Nanobody recognition of a bacterial 2-aminomuconate deaminase

The target was 2-aminomuconate deaminase, a bacterial enzyme, and the binder was a nanobody of 121 residues. All structures and effects described here were computed with a predictive model, and real binding may differ.

Target sequence: MSRRLISSGSPFEKVAGYSRAVVDGDFCFVAGTTGYDPVTKVLPEDVAEQTRNCFKVIASALKDGGFEMADLVRATYYVTDANDFDAVFKVCGETLGDIRPAATILAVSALYKPEMKVEIEVTARRRTA

Starting nanobody: QVQLVESGGGLVQAGGSLRLSCAASGFTVSDYLNWWYRQAPGKEREWVAAIRGRRGTTWYADSVKGRFTISRDNAKNTVYLQMNSLKPEDTAVYYCNVQDVVMHEIIEDYWGQGTQVTVSA

Predicted structure:
């Protein structure tokens, strides 16, 4: 069995029973990711910038699991305002335009903090040549 | 400026009780994940209790379950650790810690100075 847990280093992961990502065989399941800048820890107001930050953090988690963005096969976008869908789509086109994972976008009533406008979860599958 | 000040430590005989306090300033304790950690001489720092959320959900390490209770007083902006049935193995410096954690992102992480708890046989 080749299951590996990828940790963000937070002690709350063990307490609450979650991982940054899980690698299981050919798959990497990346937990929901919000739009904090991974270096400054600032949450920008602009949803497009939050989306760019999500992809930065996702890319790092994939790399830690031995995967890359090109391995993405599924993406789900949780957005708090349907009027922001197209701003999210524009960033997705810039970032995932050559990858084109199977995607779902939906509006939700809330994320964990009210300033969070987008949360992204993705799944990767190891590619074969 | 964020500040955490622990108090209530001391020397106690085994089987006794102590109540630790962590007075916070510069933020509201109920908005954050609050921890009590301890560190015995020569050992790594370990968590013992946590409280989070407006409803005050709590977690305990197995070594302290049933003996320790974490609580808070939002009006005093203070987190408490009630320690009952103390054992010599509970001897450590106890720290309060405050985290702004959103799943995987540790936004802020603040520590108090610590308070010594010594449990004699």
């Amino acid at each position: 069995m080749s299951r590996r847990l990828i940790s963000s280093g937070s002690p709350f992961e063990k307490v609450a029973g979650y991982s940054r990502a899980v690698v299981d065989g050919d798959f990497c399941f990346v937990a929901g990711t919000t739009g904090y800048d991974p270096v400054t820890k600032v949450l920008p107001e602009d949803v497009a910038e939050q989306t760019r930050n999500c992809f930065k953090v996702i890319a790092s988690a994939l790399k830690d699991g031995g995967f890359e963005m090109a391995d993405l096969v599924r993406a789900t976008y949780y957005v708090t305002d349907a009027n922001d869908f197209d701003a999210v789509f524009k960033v997705c086109g810039e970032t995932l335009g050559d990858i084109r994972p199977a995607a779902t976008i939906l509006a939700v009533s809330a994320l964990y903090k009210p300033e969070m406008k987008v949360e992204i979860e993705v799944t990767a599958r190891r590619r074969t040549a | 400026q964020v500040q955490l000040v622990e108090s209530g430590g001391g020397l106690v005989q085994a089987g006794g009780s102590l109540r630790l306090s962590c007075a916070a300033s510069g933020f509201t304790v109920s908005d954050y994940l609050n921890w009590w950690y301890r560190q015995a001489p020569g050992k790594e720092r370990e968590w013992v209790a946590a409280i989070r959320g407006r409803r005050g959900t709590t977690w305990y390490a197995d070594s302290v379950k049933g003996r320790f209770t974490i609580s808070r007083d939002n009006a005093k902006n203070t987190v408490y650790l009630q320690m009952n049935s103390l054992k010599p193995e509970d001897t450590a410096v106890y720290y309060c810690n405050v985290q702004d954690v959103v799943m995987h992102e540790i936004i802020e992480d603040y520590w108090g100075q610590g308070t010594q708890v010594t449990v004699s046989a």

The site included a helical patch bearing the target's Pro11, Phe12 and Val15, a stretch around Tyr18 and Arg20, and loops carrying Tyr36, Tyr112 and Lys113. The nanobody's CDR1, CDR2 and framework Trp47 faced the helical patch, while CDR3 reached across the rest. Residues are numbered sequentially along each chain, without an antibody numbering scheme. Each mutant was made from, and compared with, the best design so far, initially the starting nanobody.

The first mutant combined Trp35→Tyr in CDR1 with Asp100→Ser in CDR3, for a large predicted loss. Trp35 had covered the target's Pro11, Phe12 and Val15, and Asp100 had formed a salt bridge with its Lys113. The mutant could not be placed reliably, so the smaller ring, the missing charge or both may have been responsible.

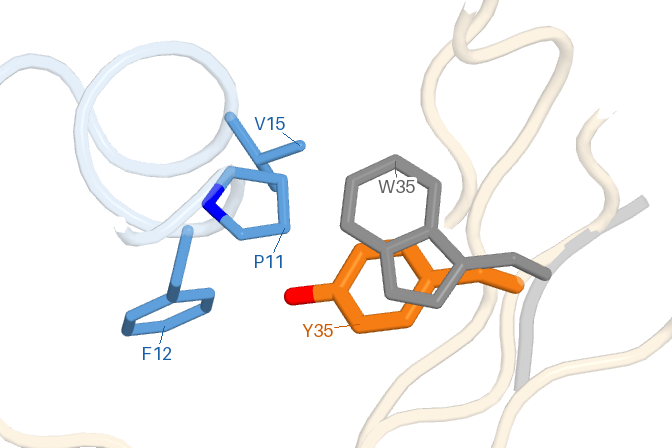
Trp35→Tyr beside the target's Pro11, Phe12 and Val15, with the old side chain gray, the new one orange and target residues blue. Dashes in these pictures mark polar contacts in a single prediction; only those that persist from model to model count as bonds in the text.

Trp59→Thr in CDR2 with Val102→Met in CDR3 was predicted to diminish binding sharply. Trp59 had rested against the target's Phe12 and Val15, and Val102 among its Tyr36, Tyr112, Lys113 and Met116. Two hydrophobic contact areas were altered at once, and without a dependable model of the complex their effects could not be separated.

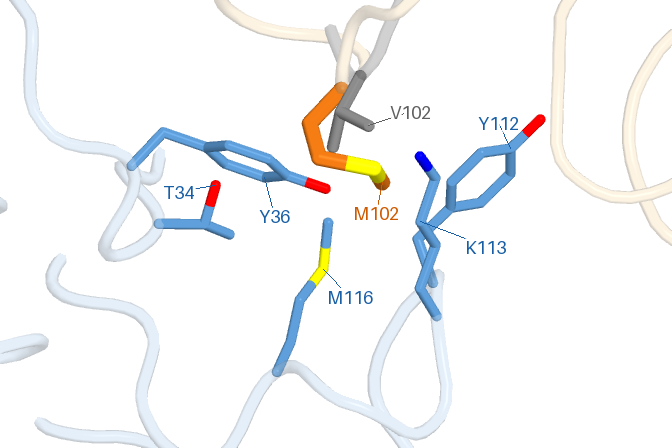
Val102→Met among the target's Tyr36, Tyr112, Lys113 and Met116.

Pairing Trp59→Thr with Asp100→Tyr was also expected to reduce affinity greatly. This removed both the large ring beside the target's Phe12 and the charge opposite its Lys113. The mutant's position was uncertain, and neither substitution had been tested alone.

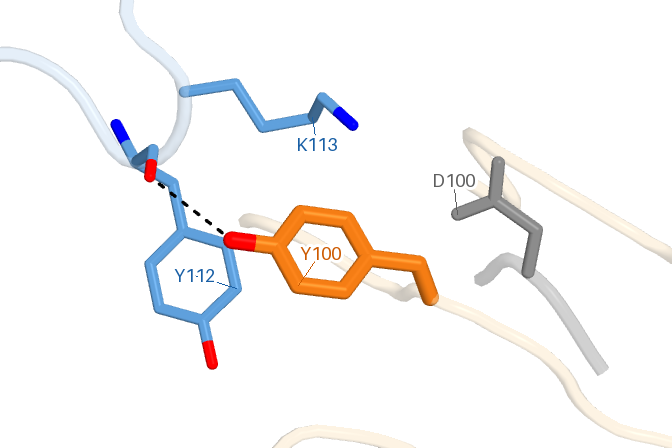
Asp100→Tyr near the target's Tyr112 and Lys113.

Leu33→Ile, Arg52→Lys, Glu105→Asp and Ile107→Ala together were predicted to be very harmful. Leu33 in CDR1 and Arg52 in CDR2 had both touched the target's Phe12, and Arg52 had hydrogen-bonded to its Tyr112. In CDR3, Ile107 had leaned on the target's Tyr36, while Glu105 made only glancing contact. Three side chains became shorter, possibly loosening the fit, but no trustworthy arrangement emerged to show this.

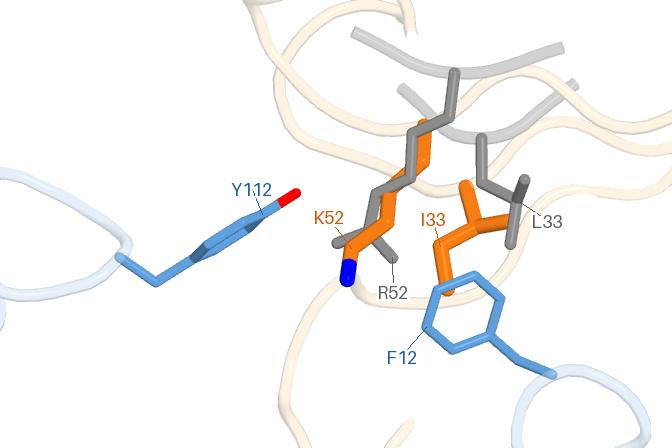
Arg52→Lys and Leu33→Ile beside the target's Phe12 and Tyr112.

A mutant carrying Arg52→Lys, Gln99→Tyr, Asp100→Glu and Glu105→Gln gave another large predicted loss. The binder's Gln99 and Glu105 had been marginal to the interface, and the charges at 52 and 100 were conserved. Preserving those charges was not enough, although the uncertain placement left the cause open.

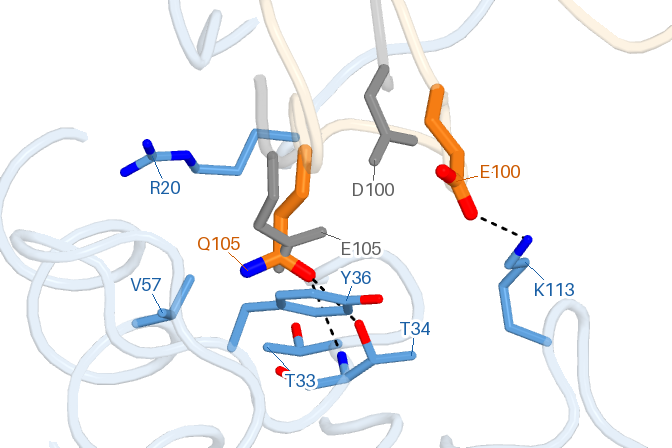
Glu105→Gln and Asp100→Glu near the target's Arg20, Thr33, Tyr36 and Lys113.

Leu33→Ile with His104→Thr in CDR3 was predicted to be harmless, though no improvement. Ile33 met the target's Phe12 as leucine had. Thr104 kept the backbone hydrogen bond to the target's Ser8 and the contacts with Tyr18 and Arg20, losing Ala31 but adding a hydrogen bond to Arg20. A small polar residue could apparently stand in for the histidine ring.

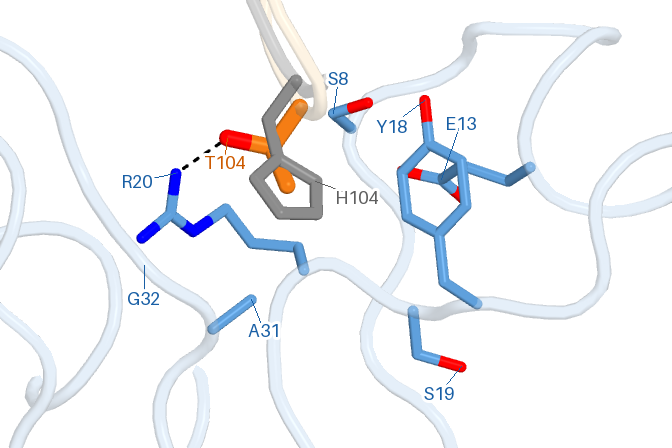
His104→Thr near the target's Ser8, Tyr18, Arg20 and Ala31.

Arg52→Lys with Val102→Ile was expected to reduce affinity. Lys52 still touched the target's Phe12 and hydrogen-bonded to its Tyr112, but neither new side chain lay snugly against the Tyr112 ring. The binder's Met103 also lost its side-chain contact with the target's Tyr18. Thinner coverage of these aromatic residues may explain the result.

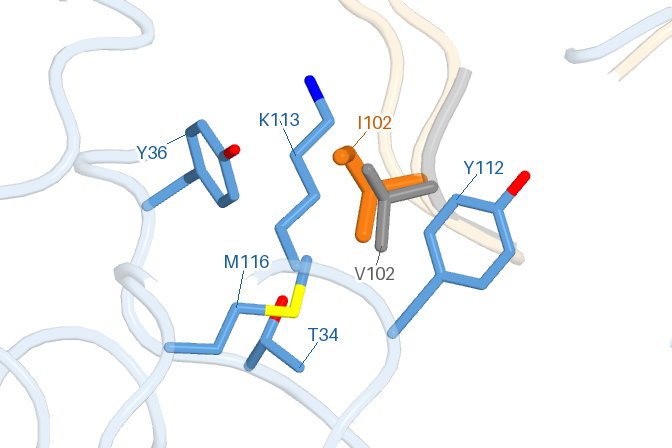
Val102→Ile among the target's Tyr36, Tyr112, Lys113 and Met116.

Four CDR3 substitutions, Asp100→Phe, His104→Ile, Ile106→Val and Ile107→Arg, were predicted to diminish binding severely. They removed the salt bridge to the target's Lys113, put a nonpolar residue by its Arg20, trimmed the side chain at its Ser10 and brought a positive charge toward its Tyr36. Any of these might have mattered, as no credible complex was obtained.

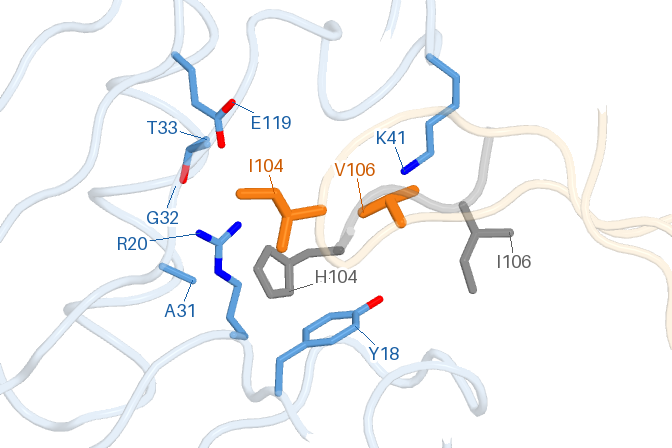
His104→Ile and Ile106→Val, laid onto the earlier design's pose, near the target's Tyr18, Arg20, Thr33 and Lys41.

Trp59→Asp with Ile107→Leu was predicted to be strongly harmful. The leucine conserved the hydrophobic character facing the target's Tyr36, whereas the aspartate put a charge where tryptophan had covered its Phe12 and Val15. Burying that charge would be costly, making it the likelier cause, though the mutant could not be positioned with confidence.

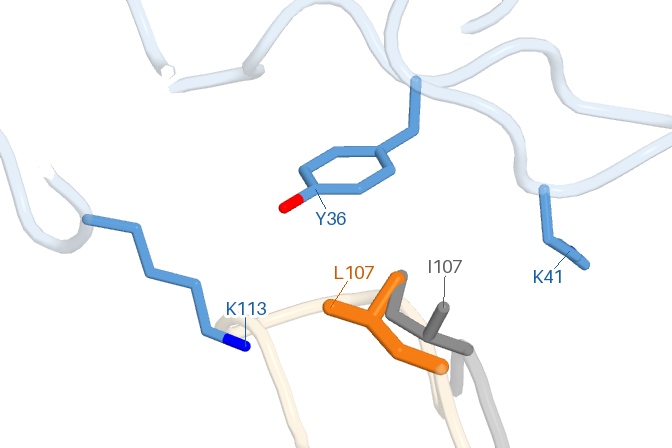
Ile107→Leu near the target's Tyr36, Lys41 and Lys113.

With Trp35→Tyr and Asp100→Lys, the predicted loss was again large. A positive charge replaced the partner of the target's Lys113, inviting repulsion, and the ring over its helical patch shrank. The binding geometry was unresolved, so the two effects remained entangled.

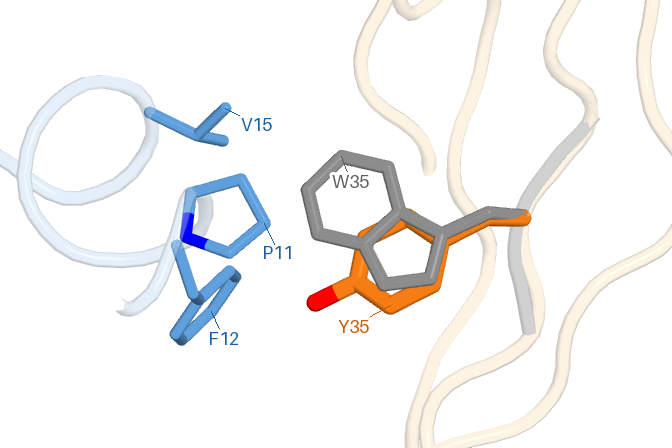
Trp35→Tyr, laid onto the earlier design's pose, beside the target's Pro11, Phe12 and Val15.

Leu33→Arg with Arg52→Lys was expected to reduce affinity drastically, and yielded no reliable complex. Both positions had bordered the target's Phe12, where replacing leucine with a charged residue was plausibly unfavorable. Lys52, however, had appeared only in mutants with predicted losses and may have contributed.

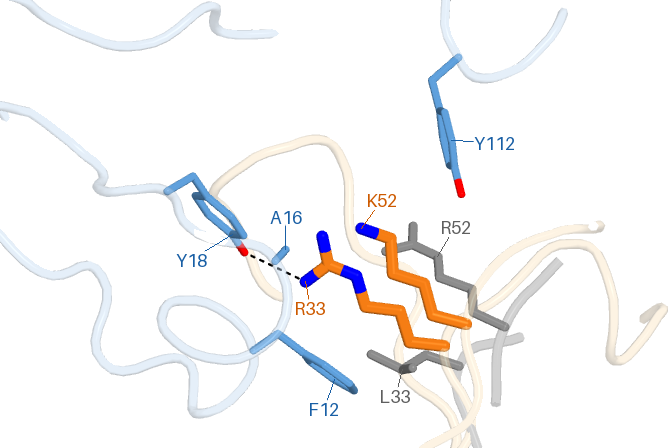
Leu33→Arg and Arg52→Lys near the target's Phe12, Tyr18 and Tyr112.

Arg52→Phe with Ile107→Leu left predicted binding about unchanged. Phe52 lay against the target's Tyr112, giving up the hydrogen bond and the Phe12 contact, while Leu107 kept the target's Tyr36 and also reached its Lys41. Position 52 therefore seemed not to require a charge. The tolerance of Leu107 also strengthened the earlier suspicion of Asp59.

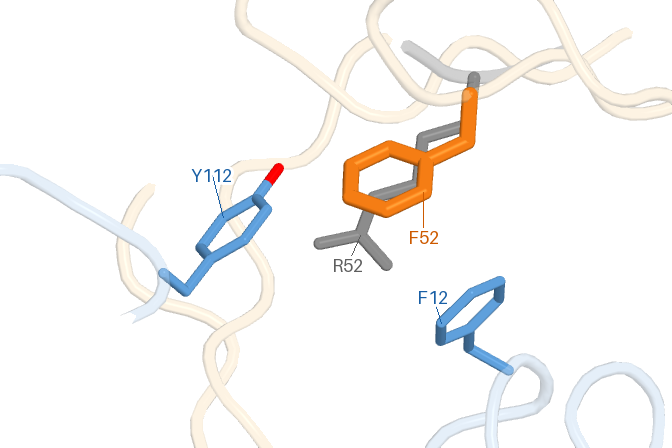
Arg52→Phe beside the target's Phe12 and Tyr112.

Leu33→Tyr with Arg52→Trp was predicted to be highly harmful. Two bulky rings replaced neighbors of the target's Phe12 and may have crowded it, although the model was too uncertain to confirm a clash.

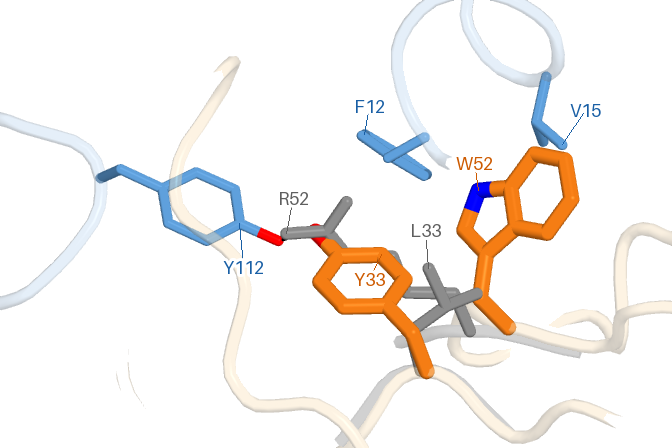
Arg52→Trp and Leu33→Tyr around the target's Phe12, Val15 and Tyr112.

Asp100→Tyr, Val102→Met, His104→Thr and Glu105→Leu together gave a predicted gain. Tyr100 traded the salt bridge for contact with the target's Lys113 and Tyr36, including a hydrogen bond to the latter. Met102 kept the target's Tyr36, Tyr112 and Met116, Thr104 hydrogen-bonded to its Thr33 instead of Ser8, and Leu105 reached its Pro38 and Lys41. Elsewhere, the binder's Gln99 gained a hydrogen bond to the target's Ser10, while Met103 lost its backbone bond to the target's Tyr18. CDR3 seemed to have settled differently, with no single substitution clearly responsible. All four were carried forward, including Tyr100 and Met102, each previously seen in a predicted loss alongside Thr59.

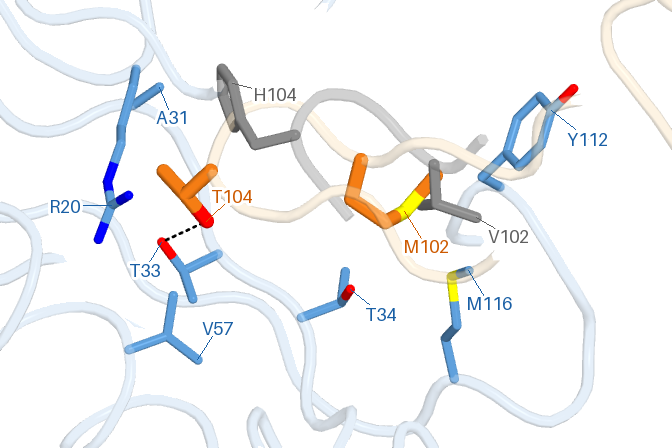
His104→Thr and Val102→Met near the target's Arg20, Thr33, Tyr112 and Met116.

On this new background, Tyr100→Pro, Leu105→Asn, Ile106→Phe and Ile107→Val were predicted to diminish binding greatly. Proline could not supply the hydrogen bond to the target's Tyr36 and might have distorted the loop. The other substitutions altered side chains facing the target's Pro38, Ser10 and Tyr36. With no convincing placement, their shares were unknown.

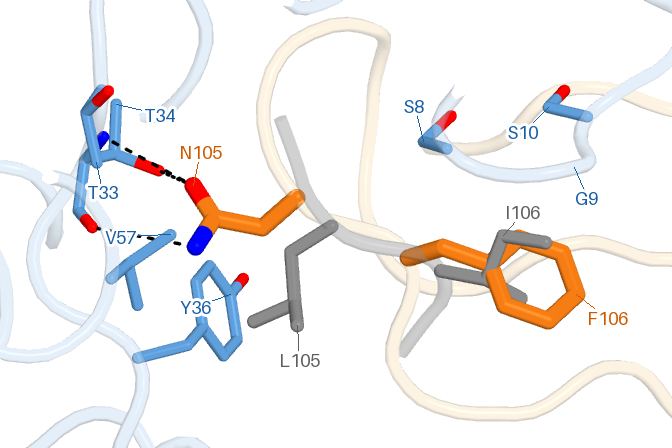
Leu105→Asn and Ile106→Phe near the target's Gly9, Ser10, Thr33 and Tyr36.

Arg52→Tyr with Trp59→Thr was predicted to boost binding, and both were kept. Tyr52 left the target's Tyr112 and lay against its Phe12 and Val15, the surface Trp59 had covered, while Thr59 touched only Val15. The new ring may have taken over the tryptophan's role. This would fit the earlier predicted losses with Thr59, when position 52 was still arginine, although CDR3 had also changed since then.

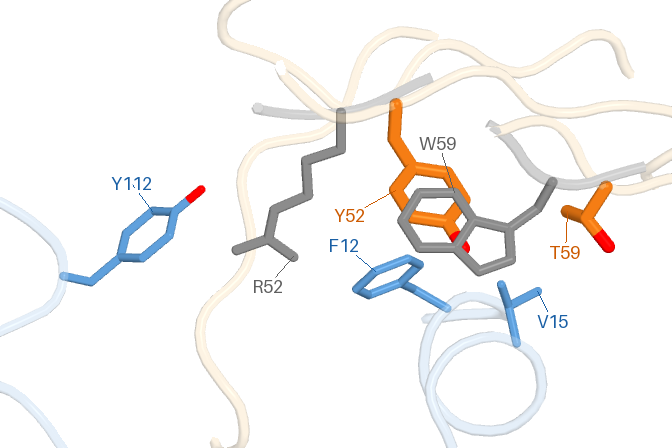
Arg52→Tyr and Trp59→Thr beside the target's Phe12, Val15 and Tyr112.

Thr104→Asn with Leu105→Gln was expected to enhance affinity, and the pair was retained. Asn104 kept a hydrogen bond to the target's Thr33, added backbone and side-chain bonds to its Arg20, and touched Val57. Leu105 had by then been lying against the target's Pro38 and Val57; glutamine kept the Val57 contact and hydrogen-bonded to the backbone of Tyr36. Amides both donate and accept hydrogen bonds, which probably suited this partly polar surface and outweighed the lost contacts with the target's Ala31 and Pro38.

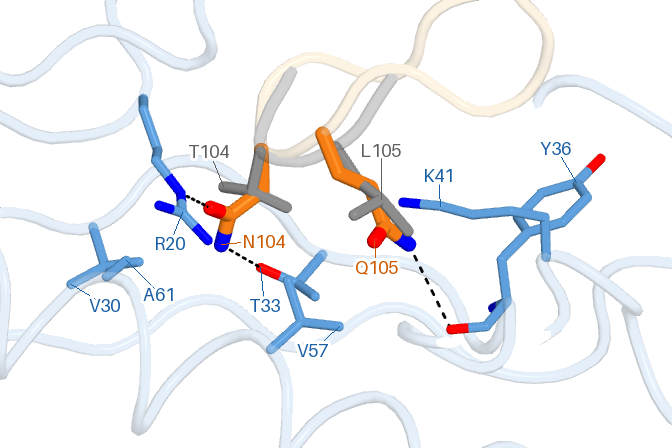
Thr104→Asn and Leu105→Gln among the target's Arg20, Thr33, Tyr36 and Val57.

This mutant was the best design overall, carrying Arg52→Tyr, Trp59→Thr, Asp100→Tyr, Val102→Met, His104→Asn and Glu105→Gln relative to the start. Its predicted gain over the starting nanobody was large, though its modelled interface was only moderately certain.

Final nanobody: QVQLVESGGGLVQAGGSLRLSCAASGFTVSDYLNWWYRQAPGKEREWVAAIYGRRGTTTYADSVKGRFTISRDNAKNTVYLQMNSLKPEDTAVYYCNVQYVMMNQIIEDYWGQGTQVTVSA

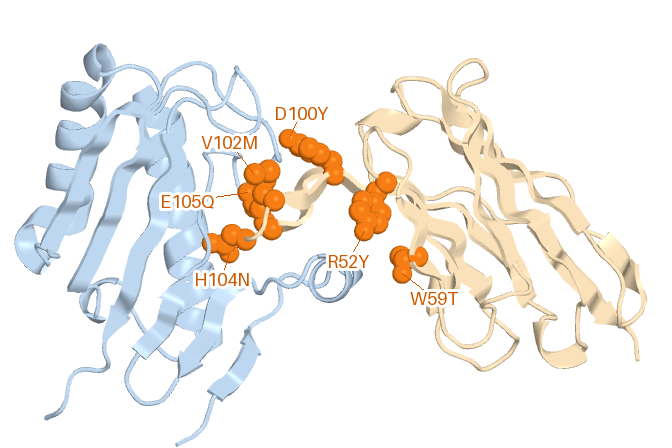
The whole final complex, with the target pale blue, the binder pale orange and side chains that differ from the start shown as orange spheres.

The predictions favored hydrophobic cover for the target's Pro11, Phe12 and Val15, supplied by an aliphatic residue at binder position 33, tryptophans at 35 and 47, and Tyr52 paired with a small Thr59. In CDR3, they favored Tyr100, Met102 and an aliphatic residue at 107 around the target's Tyr36, with the salt bridge to Lys113 dispensable. Neutral amides at 104 and 105 suited the target's Arg20, Thr33 and Tyr36 backbone, while the binder's Gln99, Met103 and Ile106 held the surface around the target's Ser10 and Tyr18. The changes to avoid, all inferred from combined substitutions, were new charges at 33 or 59, lysine at 52, tyrosine at 35, bulky rings at both 33 and 52, and removal of Trp59 without another ring to cover the helical patch.